# Side-chain recognition between a minibinder and a DUF4760 protein

The target is a DUF4760 domain-containing protein from Hyphomicrobiales.

Target sequence: MSAIGVTATVFWSARIARRRATLDLLLNEQTNETAVSERTRFIDLKKKGDLGPWATTQNENAPELEALRATLNRYELVAIGIKDGIIDGNLYKRYCRTTFVKDWLAVKPFVVQLRATHKVPTFYSELEALAKAWANKEEKPHV

Starting minibinder: DDRERARRLFSEAISLADVSIELLEYAKKSGNEKNVKRVRENLVHMLEQRIEELKDASAGMSPSSKAFLSFAMWLVKAAIRRLRQ

The two are predicted to dock like this:
């Protein structure tokens, strides 16, 4: 097998693996009971607005804070996975771009306050970078 | 510019519809009919929400841009019918 043939096989196999991993991730988000419950709670929180104060809450076990952390942690891992070539960024973007950016806009006050409170400016930085890259013309001033 | 915004919204809606069909077909390969039903319901709901977003966005646009986005909504509705099959 030629060096060109081996290289093409590796690229194709990696592309297939990324695509399948991405489809599995998207499917799991819709069928895993914990993921669905966290998504529902997060959506309810977004409707109430004003997420910043959750960054300084004393109730560390609040279901609302758990939903915020779960959403942010999942998006941060997705952002890292896209950057590292584990997740198919084009596929995920086509499915999730609008939701991803709007969710970032909703959680941004929480993240800003969390960074200030804990003095860790890098909390959720990969998520933020991806949201900025994916923001359209109307969204860019706010991300 | 209504035309640029309408083209972007059109493209995103069609891309979402295409990926939704792909995801449902992928879910069917699992053989788990409960998961397939759940995924179908979620995808239909998501596409219906996108149609409402397109309607809202088209308000105040030029007649040609409104017509263009109406075509997008029609195509998304066709995708919903396909998901339900």
């Amino acid at each position: 097998m030629s060096a060109i043939g081996v290289t093409a096989t590796v690229f194709w196999s990696a592309r297939i693996a990324r695509r399948r991993a991405t489809l599995d991730l998207l499917l799991n988000e819709q069928t895993n009971e914990t993921a669905v419950s966290e998504r529902t709670r997060f959506i309810d929180l977004k409707k109430k607005g004003d997420l910043g104060p959750w960054a300084t809450t004393q109730n560390e076990n609040a279901p609302e804070l758990e939903a915020l952390r779960a959403t942010l942690n999942r998006y941060e891992l997705v952002a890292i996975g896209i950057k590292d070539g584990i997740i198919d960024g084009n596929l995920y973007k086509r499915y999730c771009r609008t939701t991803f950016v709007k969710d970032w806009l909703a959680v941004k006050p929480f993240v800003v306050q969390l960074r200030a409170t804990h003095k860790v400016p890098t909390f959720y930085s990969e998520l933020e970078a991806l949201a900025k890259a994916w923001a359209n013309k109307e969204e860019k001033p706010h991300v | 510019d209504d035309r640029e915004r309408a083209r972007r919204l059109f493209s995103e809606a069609i891309s979402l519809a295409d990926v939704s069909i792909e995801l449902l077909e992928y879910a069917k390969k699992s053989g788990n009919e409960k998961n397939v039903k759940r995924v179908r319901e979620n995808l239909v709901h998501m596409l219906e929400q996108r149609i409402e977003e397109l309607k809202d966005a088209s308000a105040g646009m030029s007649p040609s841009s409104k017509a263009f986005l109406s075509f997008a909504m029609w195509l998304v509705k066709a995708a919903i019918r396909r998901l339900r099959q």

All structures and effects described here come from computation, and none has been measured by experiment.

## The binder's first and second helices

The first mutant is E12D/S20I. In the binder's first helix, Glu12 forms a salt bridge with target Arg97, while Ser20 has no lasting partner. Predicted affinity is lower than for the starting design, which remains the baseline. Asp12 only grazes target Arg97, and Ile20 hardly reaches target Tyr95. Other contacts shift too, and binder Ser15 loses its hydrogen bond to target Arg94. The shorter acid may lack the reach for the bridge, though either edit could be responsible.

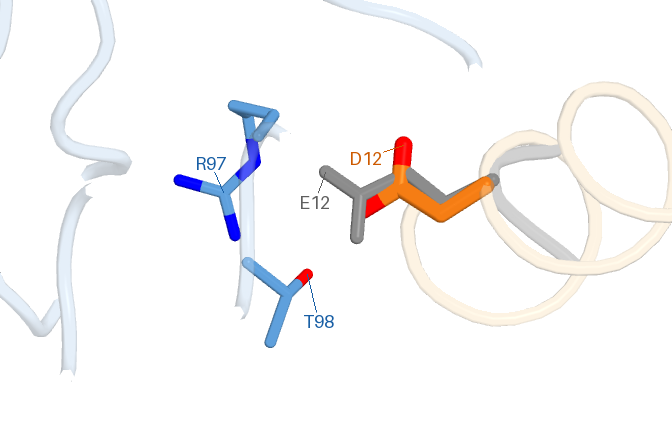
E12D beside target Arg97 and Thr98, with the old side chain in gray, the new one in orange and target residues in blue. The close-ups each come from a single predicted structure, whose polar contacts are dashed; a bond that most other predictions lack is treated as absent in the text.

L16V/E22D/N35T alters binder Leu16, which rests on target Tyr95, Glu22, which pairs with target Arg19, and second-helix Asn35, which lies against target Thr31. Predicted binding is much weaker. Val16 and Asp22 keep their partners, but Thr35 only skims the target. Binder Leu23 also leaves target Tyr95, and the Ser15 hydrogen bond disappears. Shortening several side chains together may loosen the fit.

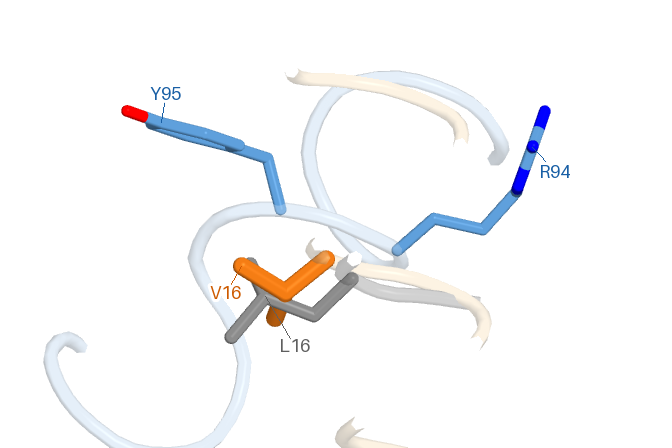
L16V with target Arg94 and Tyr95.

N42Y puts an aromatic ring in the second helix, where Asn42 just brushes target Gln30. By the model, this mutant is far less likely to bind. Tyr42 settles against Gln30, and binder Arg38 gains contact with target Thr31. These added contacts do not explain the loss.

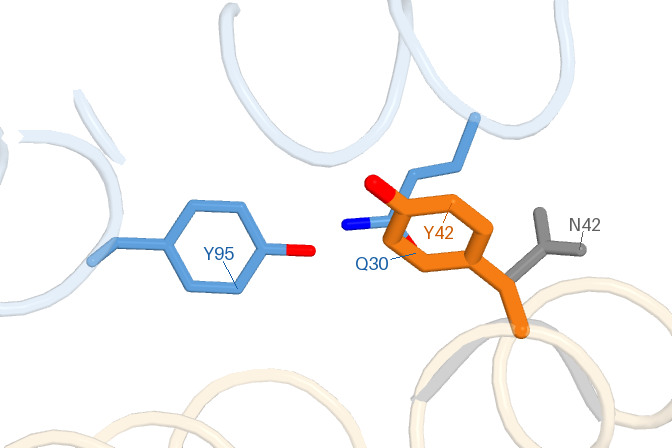
N42Y with target Gln30 and Tyr95.

S15N/N35D changes binder Ser15, which touches and hydrogen-bonds to target Arg94, and Asn35, the neighbour of target Thr31. Predicted affinity is higher, and the mutant becomes the baseline. Asn15 and Asp35 make the same contacts as their predecessors, so the source of the gain is unclear. The amide may meet the arginine at a better angle, or the added negative charge may suit an arginine-rich site.

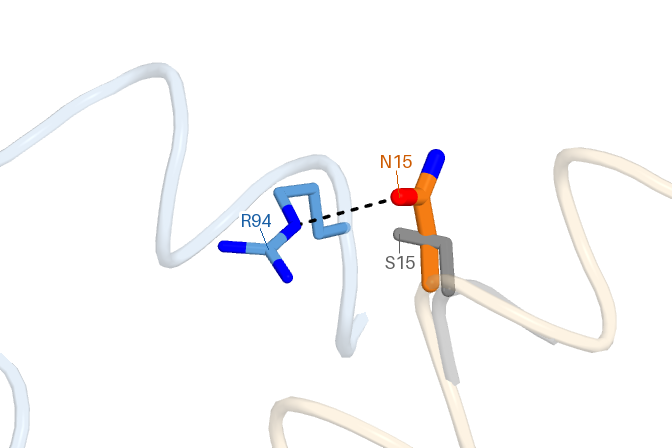
S15N beside target Arg94.

## Around target Arg94 and Gln30

In D2E/D18E/L75R, only binder Asp18 starts with a steady partner, forming a salt bridge with target Arg94. Asp2 in the first helix and Leu75 in the third have none. Predicted binding is stronger, and all three edits join the baseline. Glu18 keeps the bridge, while Glu2 and Arg75 stay out of regular contact. Glutamate's extra methylene may ease the reach to the arginine, but the other edits could also act through helix stability or overall charge.

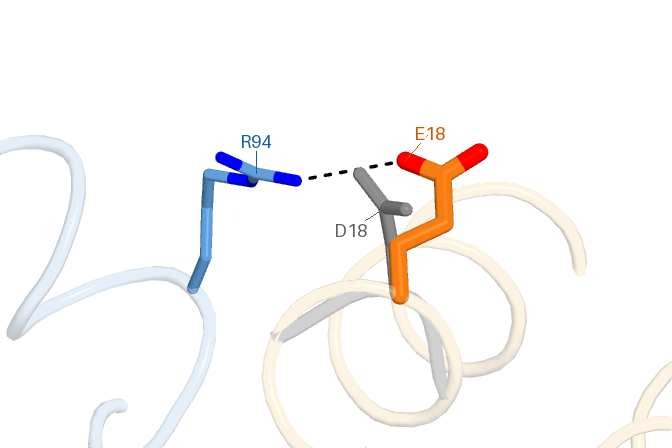
D18E beside target Arg94.

V19I enlarges binder Val19, which nestles among target Leu91, Arg94 and Tyr95. The result is lower predicted affinity. Ile19 touches the same residues, so no lost contact accounts for it. Perhaps valine already fills the available space.

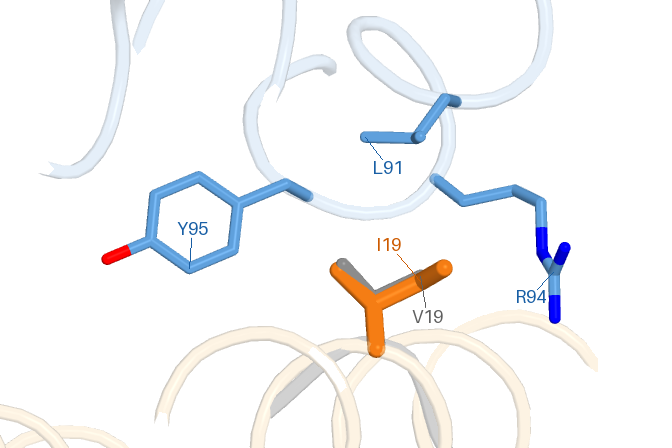
V19I among target Leu91, Arg94 and Tyr95.

N42Y is now made on the current baseline, where binder Asn42 still has only glancing contact with target Gln30. Predicted binding is weaker. Tyr42 again lies against Gln30, and again the contacts offer no cause. A loss in both backgrounds suggests that the bulky ring is a poor match for this polar spot.

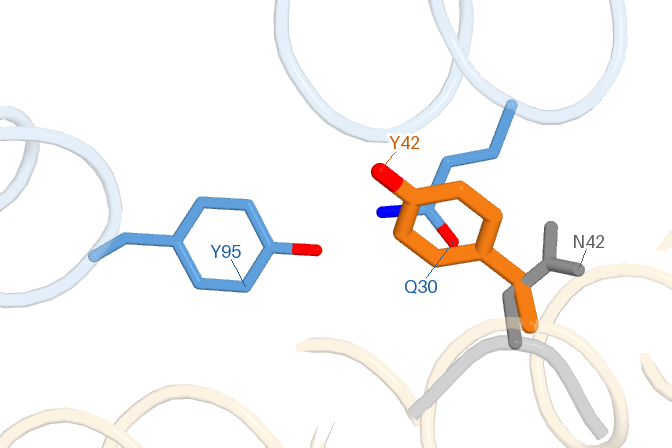
N42Y near target Gln30 and Tyr95.

E18F replaces the binder glutamate that bridges to target Arg94 with an uncharged ring. The model makes this mutant less likely to bind. Phe18 finds no stable partner, and binder Asn15 loses its hydrogen bond to Arg94 as well. The acid probably both attracts the arginine and holds it in place for Asn15.

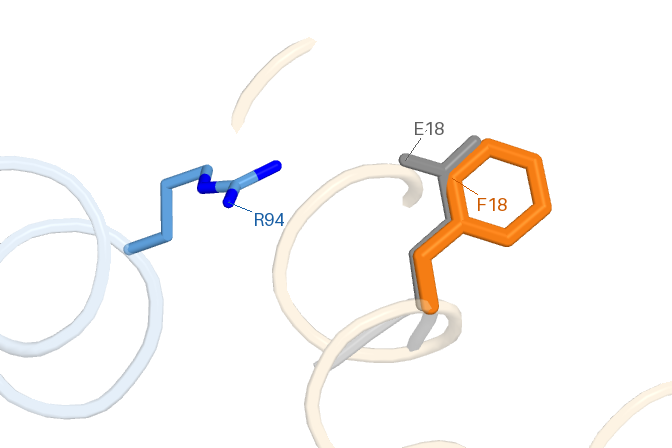
E18F beside target Arg94.

## Along the first helix

R5K exchanges one basic residue for another at binder Arg5, which in this baseline pairs with Glu138 in a target loop. Predicted affinity is essentially unchanged, and the edit is not kept. Lys5 forms the same salt bridge, so either positive group appears to serve.

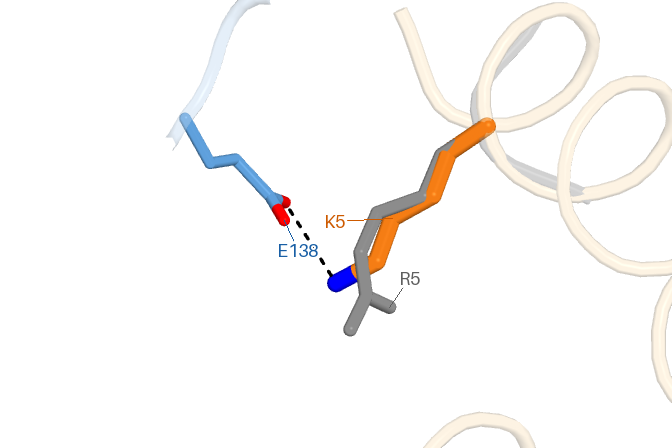
R5K beside target Glu138.

L16D places an acid where binder Leu16 meets the ring of target Tyr95. Predicted binding is far weaker. The mutant cannot be placed reliably on the target, so its contacts are unknown. Plausible causes are the cost of stripping water from a short carboxylate beside the ring and aspartate's low preference for helices.

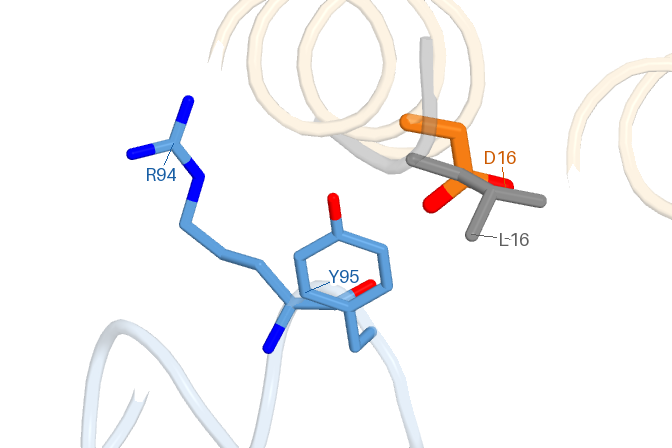
L16D with target Arg94 and Tyr95.

Y26E removes binder Tyr26, which lies across target Leu23, Asp24 and Leu27 and hydrogen-bonds to Asp24. The mutant has lower predicted affinity. Glu26 still touches both leucines, but the hydrogen bond gives way to a negative charge close to Asp24. Repulsion and poorer cover of the leucines are the likely costs.

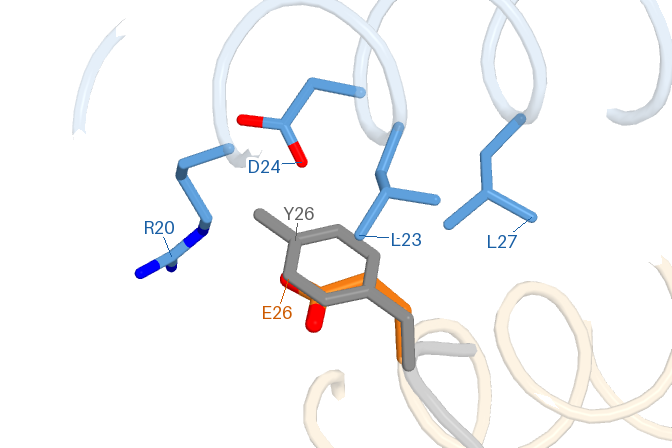
Y26E with target Arg20, Leu23, Asp24 and Leu27.

L16K/R50T changes binder Leu16, on target Tyr95, together with second-helix Arg50, which scarcely reaches target Thr98. Predicted binding stays about level, and the baseline is retained. Lys16 only grazes target Arg94 and Tyr95, Thr50 has no steady partner, and binder Leu23 slips off Tyr95. Unless R50T hides a loss, close hydrophobic packing at position 16 seems dispensable. Lysine, unlike aspartate, may be long enough to carry its charge out to water.

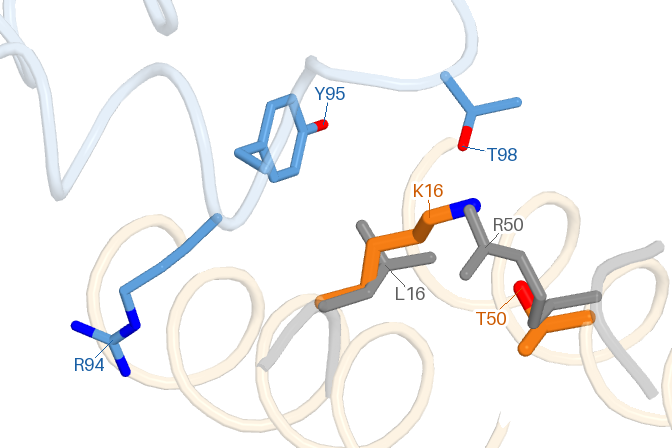
L16K/R50T with target Arg94, Tyr95 and Thr98.

N15D gives a charge to binder Asn15, a hydrogen-bond partner of target Arg94. By the model, the mutant is about as likely to bind as the baseline, which keeps Asn15. Asp15 stays against the arginine and now forms a salt bridge. With binder Glu18 already paired there, another acid may add little.

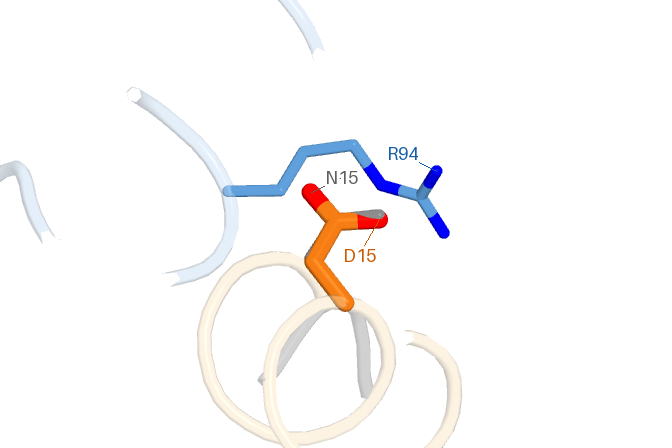
N15D beside target Arg94.

N15K/L23M edits the same Asn15 along with binder Leu23, which sits against target Leu26, Leu27 and Tyr95. Predicted affinity drops. Lys15 touches target Arg94 without a hydrogen bond, binder Glu18 loses its bridge to that arginine, and Met23 keeps the leucines but not Tyr95. A positive charge may disrupt the polar network around Arg94, although its effect cannot be separated from the altered packing.

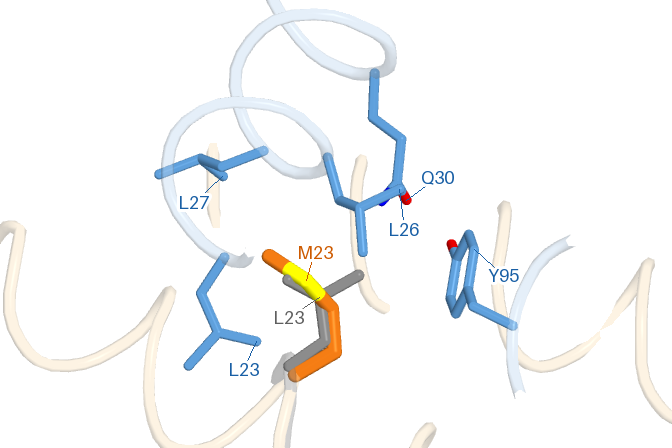
Binder edit L23M among target Leu23, Leu26, Leu27, Gln30 and Tyr95.

E12T/V19R/A27I replaces binder Glu12, paired with target Arg97, Val19, set among target Leu91, Arg94 and Tyr95, and Ala27, in faint contact with target Leu27. This mutant is much less likely to bind, by the model. No dependable bound arrangement emerges. A long, positive Arg19 in valine's place beside target Arg94 is a reasonable suspect, but removing the acid at position 12 or adding bulk at 27 may also contribute.

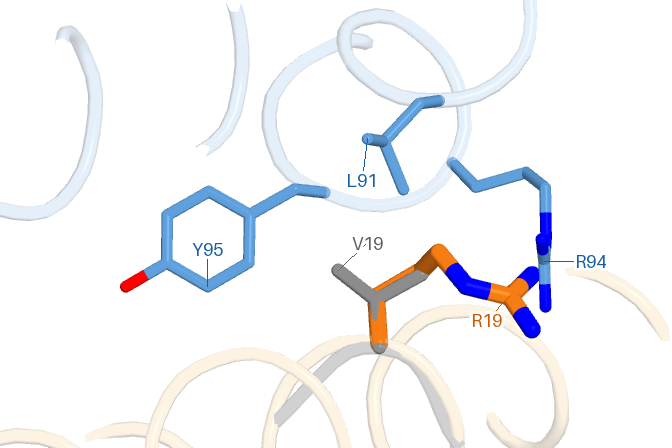
V19R laid onto the earlier design's pose, with target Leu91, Arg94 and Tyr95.

## Target Tyr95 and the loop at Asn136

M46L changes Met46, which reaches from the binder's second helix to target Tyr95. There is no clear change in predicted affinity, and methionine stays. Leu46 also rests on the tyrosine, suggesting that either nonpolar side chain can supply this contact.

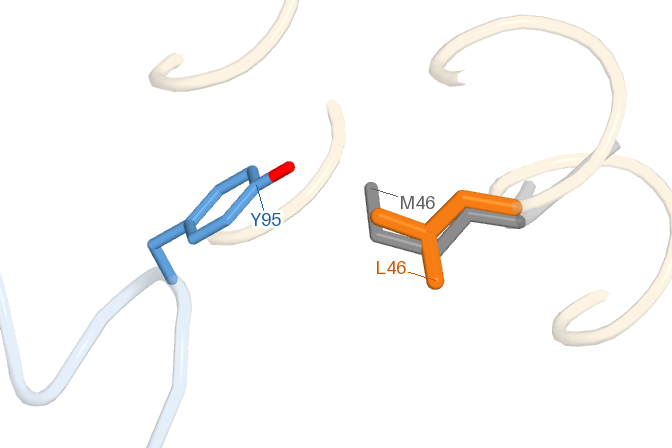
M46L beside target Tyr95.

R8G/F10H removes the side chain of binder Arg8, which leans on target Asn136 and bridges to Glu138, and replaces Phe10, which has no regular target contact. Predicted binding is much the same, and neither edit is carried forward. Neither Gly8 nor His10 engages the target. The loop contacts appear to contribute little, as is common for salt bridges exposed to water, though the edits might offset each other.

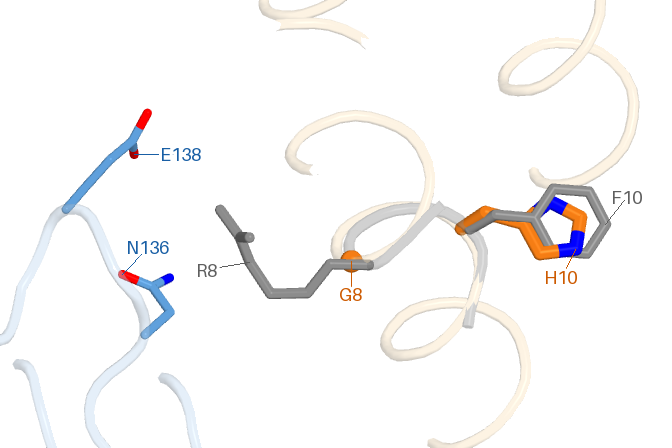
R8G/F10H with target Asn136 and Glu138.

L16I moves the branch point of binder Leu16, the residue lying on target Tyr95. Predicted affinity holds roughly steady, so the baseline keeps leucine. Ile16 maintains the contact, while binder Leu23 loses its own with Tyr95. This part of the interface seems to tolerate a modest change of shape.

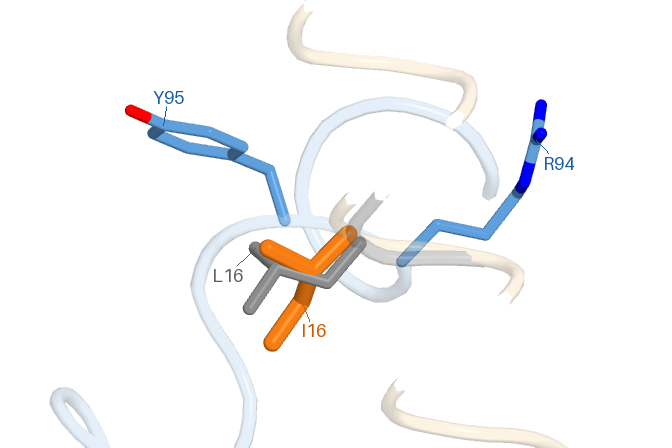
L16I with target Arg94 and Tyr95.

L43N puts a polar amide in the second helix, where Leu43 makes nonpolar contact with target Tyr95. Predicted binding is stronger, and the mutant becomes the baseline. Asn43 hydrogen-bonds to target Gln30 and Tyr95. An amide can both donate and accept hydrogen bonds, so it probably satisfies polar groups that leucine could only cover.

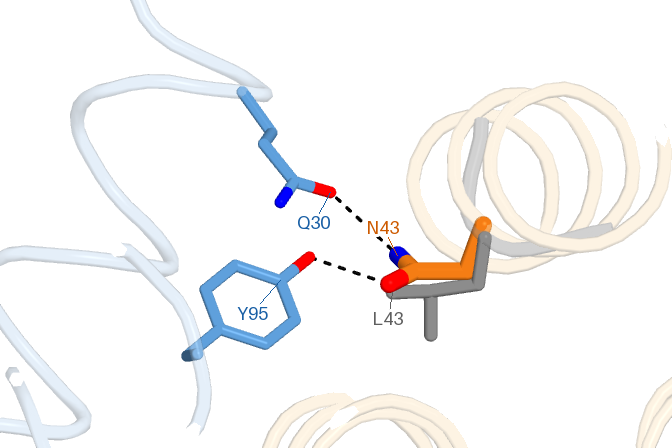
L43N with target Gln30 and Tyr95.

## The interface as a whole

The best design overall carries D2E/S15N/D18E/N35D/L43N/L75R. Its predicted affinity is far higher than that of the starting design, and its interface is modelled with confidence.

Final sequence: DERERARRLFSEAINLAEVSIELLEYAKKSGNEKDVKRVRENNVHMLEQRIEELKDASAGMSPSSKAFLSFAMWRVKAAIRRLRQ

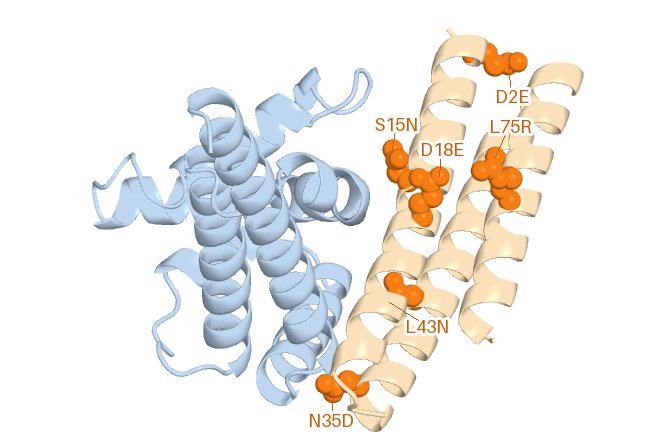
The whole final complex, with the target in pale blue, the binder in pale orange and side chains that differ from the start as orange spheres.

The predictions favor a binder whose first helix lays nonpolar side chains on the target and flanks them with acids. Binder Val19 fits among target Leu91, Arg94 and Tyr95, and binder Leu23 covers target Leu26, Leu27 and Tyr95. Binder Tyr26 offers a ring to target Leu23 and Leu27 and a hydrogen bond to Asp24. The binder's Glu12, Glu18 and Glu22 pair with target Arg97, Arg94 and Arg19 respectively, with asparagine or aspartate at position 15 also holding Arg94.

On the second helix, the model prefers asparagine to leucine at position 43, where it links target Gln30 and Tyr95, and accepts methionine or leucine at 46. Binder Asp35 meets target Thr31 and binder Arg38 pairs with target Glu33, though their separate worth is untested. Binder positions 5 and 8 appear permissive, and position 16 takes leucine or isoleucine.

The predictions argue against aspartate at binder position 16, a side chain larger than valine at 19, an acid at 26, tyrosine at 42 and loss of the acid at 18. Less certainly, because those edits came with others, they also disfavor lysine at 15 and shortening the glutamates at 12 and 22.